The target is the ABC transporter domain of a bacterial protein, and the binder is a nanobody (VHH).

Target sequence: MSGFALPTPPDYEGALLLARDVTMRFGGVTAVSELTLAVPQGAIAGIIGPNGAGKTTVFNVLSGFYTPQEGDVIFAGKSIKGRKPYDICRLGMARTFQNIRLSRQMTVLENIMVGCHVRRHCPWWMAPLGLPRFYREEAEIARKGRLLAERVNLGDQLDEKAGSLPYGAQRRLEIARALATEPRLLLLDEPAAGMNPQESLDLMHFIGHIRDEFNLTILLIEHDMKVVMGVCQYIWVMEYGALIAQGDPESVRNNPVVIRAYLGEDVVVQHA

Starting nanobody: EVQLVESGGGLVQAGGSLRLSCVASGIGYRPRNMAWYRQPPGNERDWVATIVRDRLYYADSVKGRFTVSRDNAKNTLYLQMNSLEPEDTATYYCWDIRKAIWGQGTLVTVSS

Predicted starting complex, target first:
């Protein structure tokens, strides 16, 4: 192989999401070390790395489940450090399932409506009181849910229980529920996990479609490099909580450090 | 704002040694996740070595001959190059993985 594409810097100016020098520790263990990443509006970008690389910790920091000890997270020009996950979701950052799994006994429509409740003003407990404002808002949520289901090709399955759907349709339903929160930025947590190659390809086409259809910015985490090569415009690679590479798909695919990290080849550990 | 400045390049005979330096400047900056690349004359830029925290990675072509180290007190990354060969002739660049920035480069020429 004669050379490879040079790493290219991301566009930090005007990024929709900017994590700046983020460090997250648990006791004496640093799970994420001095991470900087920037996702421009409209991009599909990815974070990859071996298991234990810190990818899930990054998503927990970005979505407000963890407050990092150092650094900042800036979303749409505003710091979100210290904000609660619900408030961050209302600001326009949605994340698939990690907090809310599909309710297998609920219908497709009912699962989507769970996501719509992020925008609700009336608490759910007002339903037993029979208040007219609650029922008008419920009817509107149901209408939005039906429309969203059609836009993600679940319109013919509204009344089916989520548990009876084929695996690929269950994955689309998880994404649809996140879309129901009306996000600007969608975080996808290993969306292709457990899929065969054809299912992964179909999902990648779906992800591209929803980015365009909903004018989204998407950041995903995956362990499989093939998945991210087909859909992402920019990739960050992590190992043991630290960034080891970044760039466009071509530069990352051909980077020997990345290849060695995934193959588990010998490395030299420097004594402090 | 971080700036990287490489130095230590020059002309050396085959079998000789050189030590390259990459000095980083910037408020609060510490050189942690860094890489060395090289661009041979008329060719594409090739990876040489990477240091991430305490882990070191080397290209097969330089393993055993080149050593990466750093001095955190001086914010400096080093590349010790031993047993140099004419094929090592290139402009050498440091790369900050976290900040995604390049240095200006330093030329190394190995004569036969």
């Amino acid at each position: 192989m004669s050379g490879f594409a040079l790493p290219t810097p991301p566009d930090y100016e005007g990024a929709l999401l900017l994590a700046r020098d983020v460090t997250m520790r648990f006791g004496g263990v640093t799970a994420v070390s001095e991470l900087t990443l920037a996702v421009p509006q409209g991009a599909i970008a990815g974070i990859i790395g071996p298991n234990g690389a810190g990818k899930t910790t990054v998503f927990n920091v970005l979505s407000g489940f963890y407050t990092p000890q150092e650094g900042d997270v800036i979303f749409a020009g505003k710091s979100i450090k210290g904000r609660k996950p619900y408030d961050i979701c209302r600001l326009g950052m949605a994340r698939t399932f990690q907090n809310i799994r599909l309710s297998r006994q609920m219908t497709v429509l009912e699962n989507i409506m769970v996501g719509c409740h992020v925008r609700r003003h009336c608490p759910w407990w007002m339903a037993p009181l029979g208040l007219p404002r609650f029922y008008r808002e419920e009817a509107e949520i149901a209408r939005k849910g039906r429309l969203l289901a059609e836009r993600v090709n679940l319109g013919d399955q509204l009344d089916e229980k989520a548990g009876s759907l084929p695996y690929g349709a269950q994955r689309r339903l998880e994404i649809a529920r996140a879309l129901a929160t009306e996000p600007r930025l969608l975080l996808l947590d290993e969306p292709a996990a457990g899929m065969n190659p054809q299912e992964s390809l179909d999902l990648m086409h779906f992800i591209g479609h929803i980015r365009d259809e909903f004018n989204l910015t998407i950041l995903l985490i995956e362990h499989d490099m093939k998945v991210v090569m087909g859909v992402c415009q920019y990739i960050w690679v992590m190992e043991y909580g630290a960034l080891i590479a970044q760039g466009d798909p071509e530069s990352v695919r051909n980077n020997p450090v990345v290849i060695r990290a995934y193959l588990g080849e010998d490395v030299v550990v420097q004594h402090a | 704002e971080v700036q990287l400045v490489e130095s230590g390049g020059g002309l050396v005979q085959a079998g000789g040694s050189l030590r390259l330096s990459c000095v980083a400047s910037g408020i609060g900056y510490r050189p942690r996740n860094m890489a060395w690349y090289r661009q041979p004359p008329g060719n594409e830029r090739d990876w040489v070595a990477t240091i991430v925290r305490d882990r070191l990675y080397y290209a097969d072509s330089v393993k055993g001959r080149f050593t990466v180290s750093r001095d955190n007190a001086k914010n400096t990354l080093y590349l010790q190059m031993n047993s140099l060969e004419p094929e090592d002739t290139a402009t050498y660049y440091c790369w900050d993985i976290r900040k995604a920035i390049w240095g200006q480069g330093t030329l190394v020429t190995v004569s036969s």

The site combines the target's proline-rich N-terminal stretch, strands bearing acidic D21, E34 and E239 and hydrophobic L243 and I244, a helix carrying V257 and R260, and the C-terminal tail. Numbering is sequential along each chain, not by an antibody scheme. All structures and outcomes here come from computation, with no laboratory measurement behind them. Mutations always refer to the binder, and the starting nanobody serves as the current lead until something beats it.

The first trial makes I51P, R55Q and Y57D in CDR2. I51 grazes target Q270, R55 forms a salt bridge with E239 and rests on Y240 and V267, and Y57 hydrogen-bonds to E239 while packing against V257 and V267. The variant's predicted grip is far looser than before, and no reliable pose emerges. Removing a positive charge and adding a negative one near E239 may be to blame, though proline could also distort the strand.

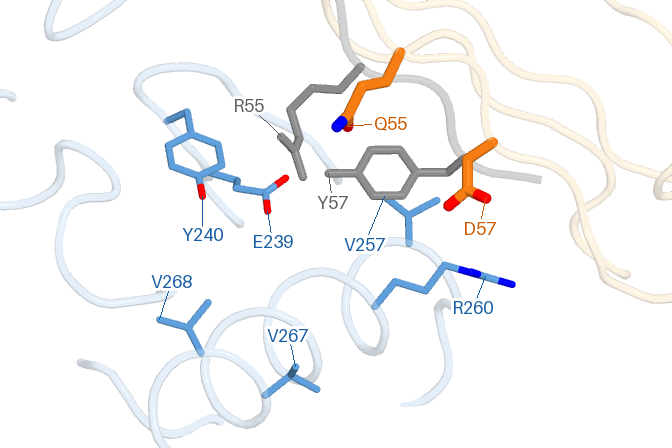
Y57D and R55Q near target E239, Y240 and V257, with old side chains gray, new ones orange and target residues blue. The close-ups each come from a single predicted structure, whose polar contacts are dashed; the description keeps to bonds found in a majority of the models.

The second trial pairs T50I with Y57Q, changing two residues that lie against target V257. Predicted binding deteriorates versus the current lead. The pose is uncertain, but glutamine may cover the valine less well than a ring, or isoleucine may crowd it.

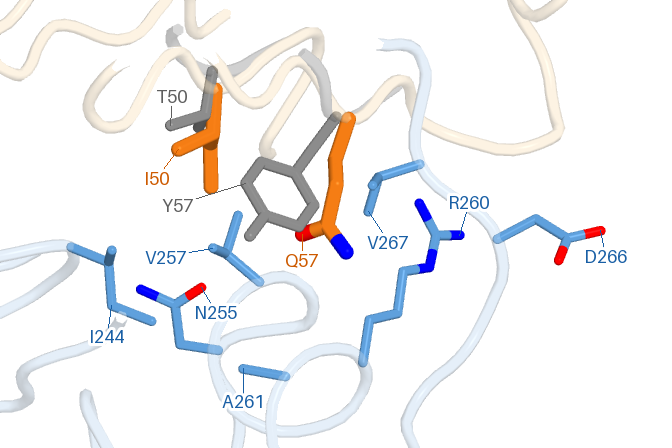
Y57Q and T50I, overlaid on the earlier pose, near target I244, V257 and R260.

The third trial makes Y58L and K99Y. Y58 hydrogen-bonds through its backbone to target R260, and K99 in CDR3 forms a salt bridge with D21. Carrying both, the binder is expected to attach more firmly, and this becomes the current lead. L58 keeps the backbone bond, while Y99 hydrogen-bonds to D21 and packs against T36. Adding surface contact while retaining a polar partner for D21 plausibly helps, although the mutations are not tested separately.

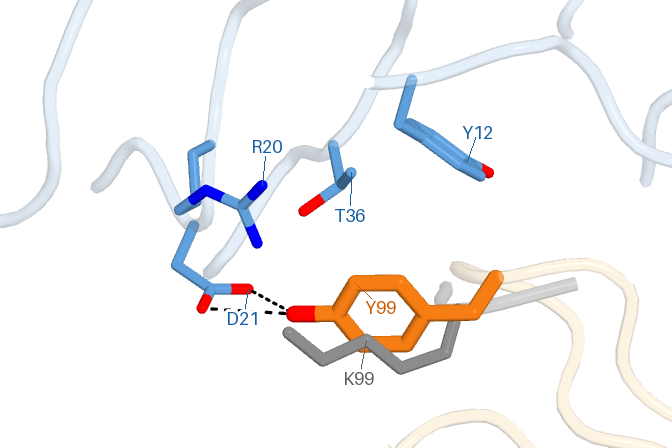
K99Y beside target Y12, D21 and T36.

The fourth trial combines R32S in CDR1 with A100Y. R32 makes a salt bridge with target E34, and A100 touches P9 and Q246. The modelled grip is tighter than before, so both are carried forward. S32 hydrogen-bonds to E34, and binder R53 gains contact with T30. Y100 lies along P7, T8 and P9 and bonds to the P7 backbone. Prolines offer nonpolar faces that a large side chain can cover, a likely contribution here.

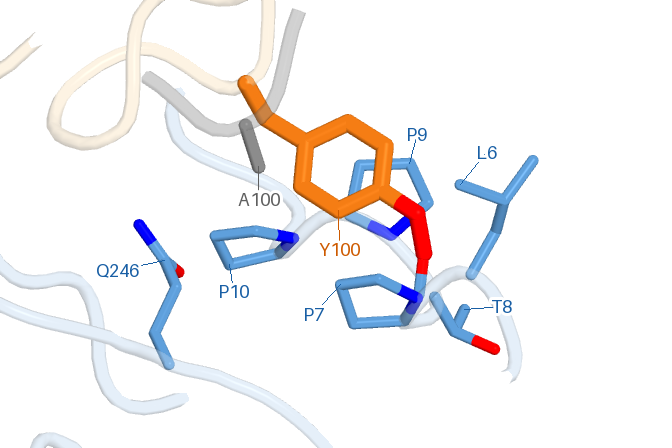
A100Y beside target P7, T8, P9 and Q246.

The fifth trial makes I51L, R55G and Y100H. In the current lead, I51 brushes target Q270, R55 rests on Y240 and V267, and Y100 covers the prolines. Computed binding deteriorates sharply, with no dependable pose. Glycine removes the packing side chain at 55 and histidine is smaller and more polar than tyrosine, so two patches may suffer at once.

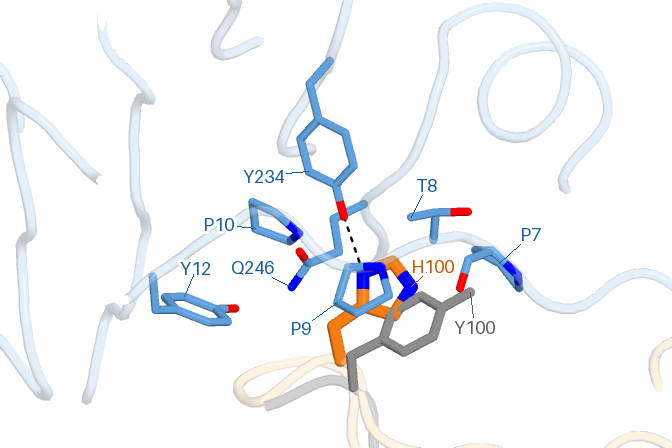
Y100H near target P7, T8 and P9.

The sixth trial makes R55P, at that same contact with Y240 and V267, and L58H, where the backbone bonds to target R260. With these, the binder is predicted to attach much less firmly. Its placement is again unresolved. Proline lacks arginine's reach and charge, and may also bend CDR2 out of shape.

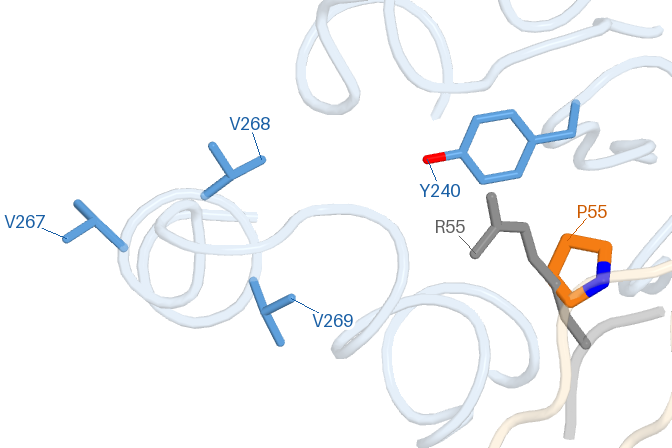
R55P near target Y240, V267 and V268.

The seventh trial combines R30G, N33H and L58S. R30 forms a salt bridge with target E34, N33 hydrogen-bonds to the L243 backbone, and L58 has its backbone bond to R260. The predicted grip is far looser. S58 keeps that bond, but G30 makes no lasting contact, and H33 leaves L243 to lean on E34. Binder R53 also loses its packing on T30 and A242. The lost bond to L243 may matter, since asparagine's amide is well suited to pairing with an exposed backbone.

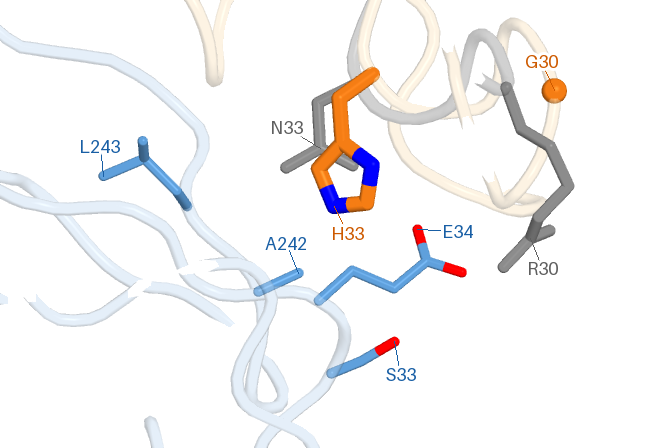
N33H and R30G near target E34, A242 and L243.

The eighth trial makes D54N and Y57F. D54 pairs backbone to backbone with target Q270, and Y57 bonds to E239 and packs on V257 and V267. Modelled binding falls below that of the current lead. F57 still meets V257 and reaches R260, A261 and D266, but has no hydroxyl for E239. N54 pairs with V269 instead, and binder L56 loses its backbone bond to V268. Either the missing hydroxyl or the shifted tail could explain the decline.

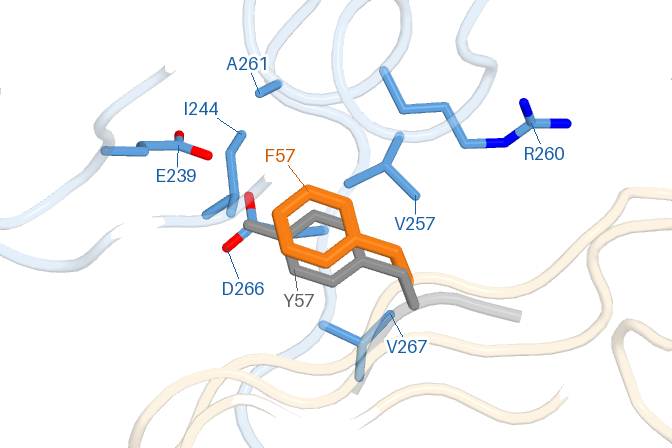
Y57F among target E239, V257, R260 and D266.

The ninth trial makes S32G, R53E and Y100S. S32 bonds to target E34, R53 packs on T30, S33 and A242 and bonds to the Y240 backbone, and Y100 lies along the prolines. Carrying these, the binder is expected to attach less firmly. G32 loses E34, E53 holds only a hydrogen bond to S33, and S100 touches P9 and Q246 but misses P7. All three side chains shrink, and the loss is probably shared.

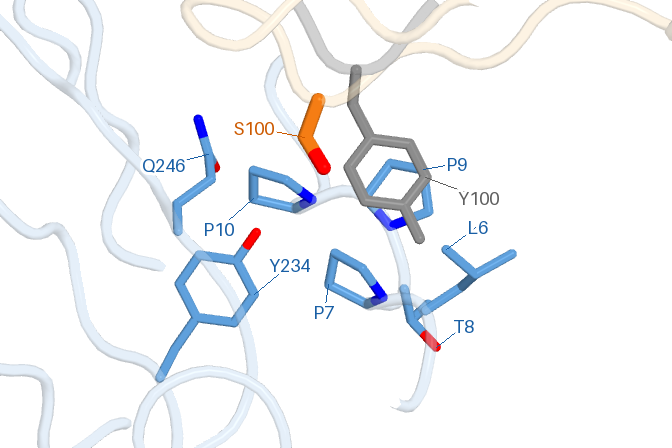
Y100S beside target P7, P9 and Q246.

The tenth trial combines R30S, L56I and Y100L. R30 has its salt bridge with target E34, L56 bonds to the V268 backbone and packs on V268 and Q270, and Y100 covers P7 through P9. The computed grip is tighter, making this the current lead. S30 and I56 barely reach the target, L100 packs against P7, P9 and Q246, and binder Y99 gains packing on Y12 and a hydrogen bond to T36. A better-seated CDR3 may outweigh the lost contacts. Nonpolar bulk at 100 appears to be enough, without a ring.

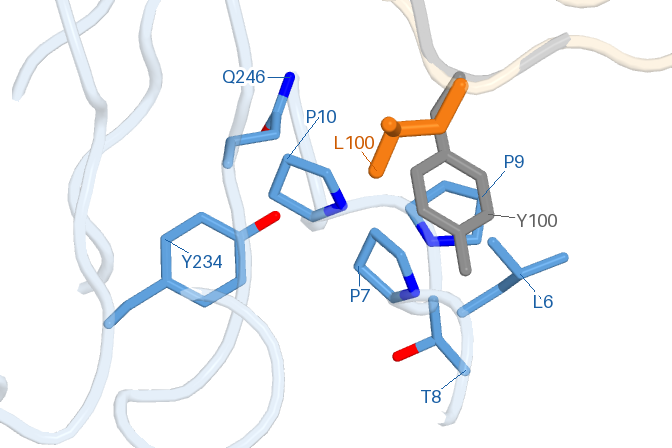
Y100L beside target P7, P9 and Q246.

The eleventh trial pairs S32L with Y57I. S32 hydrogen-bonds to target E34, while Y57 bonds to E239 and rests on V257. Predicted binding declines from the current lead. L32 merely touches E34, I57 contacts only V267, and binder R98 loses its salt bridge with E34. Hydrocarbon side chains cannot hydrogen-bond to carboxylates, which likely costs the design at both glutamates.

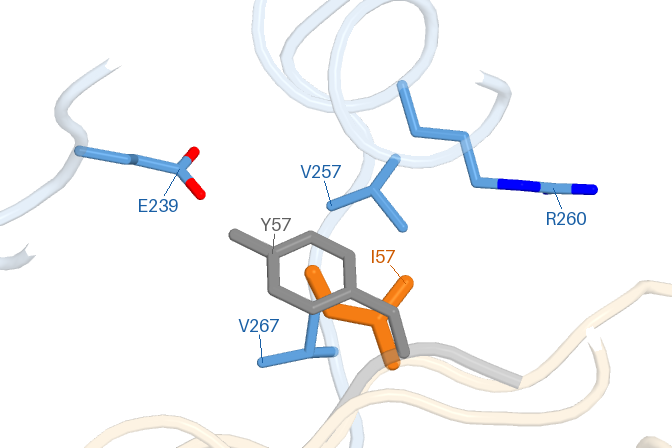
Y57I near target E239, V257 and V267.

The twelfth trial makes Y99K and L100A, restoring the starting residues. Y99 packs on target Y12 and T36 and bonds to D21 and T36, and L100 covers P7, P9 and Q246. So changed, the binder is modelled to attach much less firmly. K99 regains the D21 salt bridge and bonds through its backbone to Y12, but loses the ring's packing. A100 misses P7, and binder R53 slips off T30 and S33. Charge pairing seems a poor substitute for the surface these two residues cover.

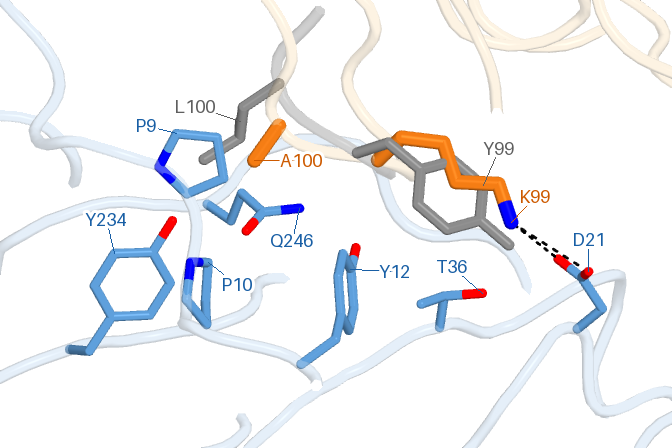
Y99K and L100A near target P9, Y12, D21 and T36.

The thirteenth trial makes S32D and R98K. S32 bonds to target E34, while R98 forms salt bridges with D21 and E34 and bonds through its backbone to Y12 and Q246. The expected grip is looser than before. K98 keeps these links and touches T36, but binder Y99 loses Y12 and T36, and D32 puts a negative charge beside E34. Repulsion and the disturbed tyrosine are both plausible causes.

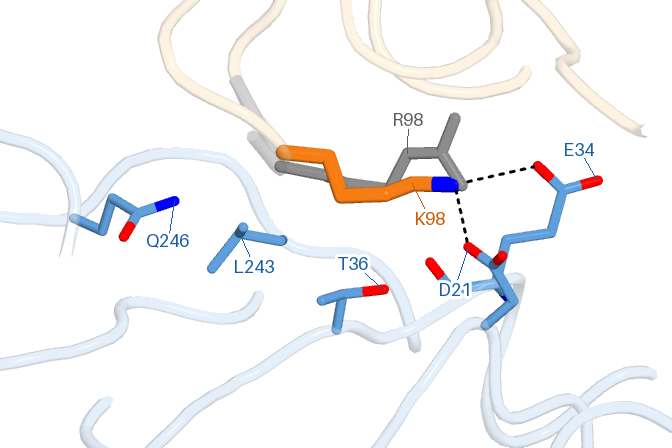
R98K near target D21, E34 and T36.

The fourteenth trial pairs R55K with I97M. R55 forms a salt bridge with target E239 and rests on Y240, while I97 packs against L243 and I244 and bonds through its backbone to Q246. Predicted binding deteriorates steeply, and no trustworthy pose remains to explain why. Charge and hydrophobicity are preserved, so the shape of arginine's flat tip or isoleucine's branch may matter.

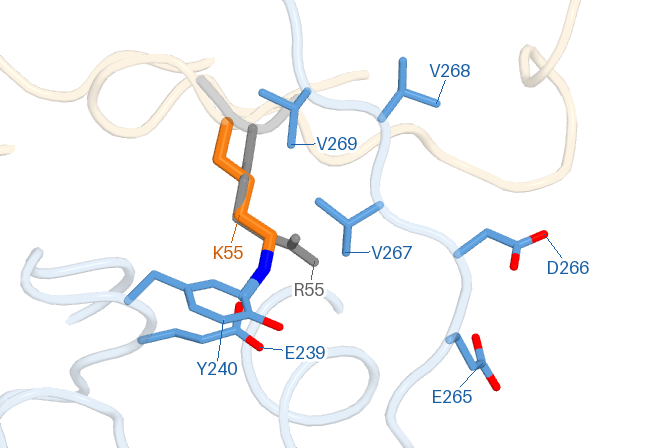
R55K near target E239 and Y240.

The best design overall comes from the tenth trial and carries R30S, R32S, L56I, Y58L, K99Y and A100L. It is predicted to bind far better than the starting nanobody, with a confidently modelled interface.

Final nanobody: EVQLVESGGGLVQAGGSLRLSCVASGIGYSPSNMAWYRQPPGNERDWVATIVRDRIYLADSVKGRFTVSRDNAKNTLYLQMNSLEPEDTATYYCWDIRYLIWGQGTLVTVSS

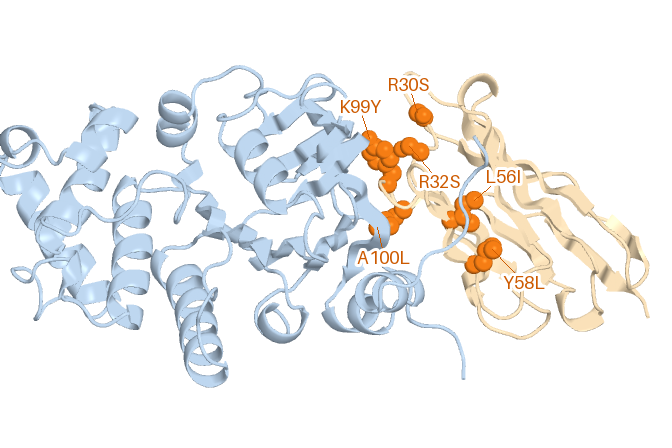
The whole final complex, with the target pale blue, the binder pale orange and side chains that differ from the start as orange spheres.

Every trial changes several residues, so preferences at single positions remain inferences. In CDR3, the predictions favor isoleucine at 97 against target L243 and I244, arginine at 98 between D21 and E34, tyrosine at 99 for Y12, D21 and T36, and leucine or tyrosine at 100 over P7 and P9. In CDR1, they favor a small hydrogen-bond donor at 32 facing E34, and asparagine at 33 for the L243 backbone. In CDR2, they favor keeping R53 against T30 and A242, and R55 and Y57 around E239, since every variant that replaces one of them fares worse. The binder's framework completes the interface, with W47 on the V257 helix and D60 paired with R260, while close contact with the target's tail seems dispensable. The predictions argue against negative charges near E34 or E239, small residues at 100, and prolines in CDR2.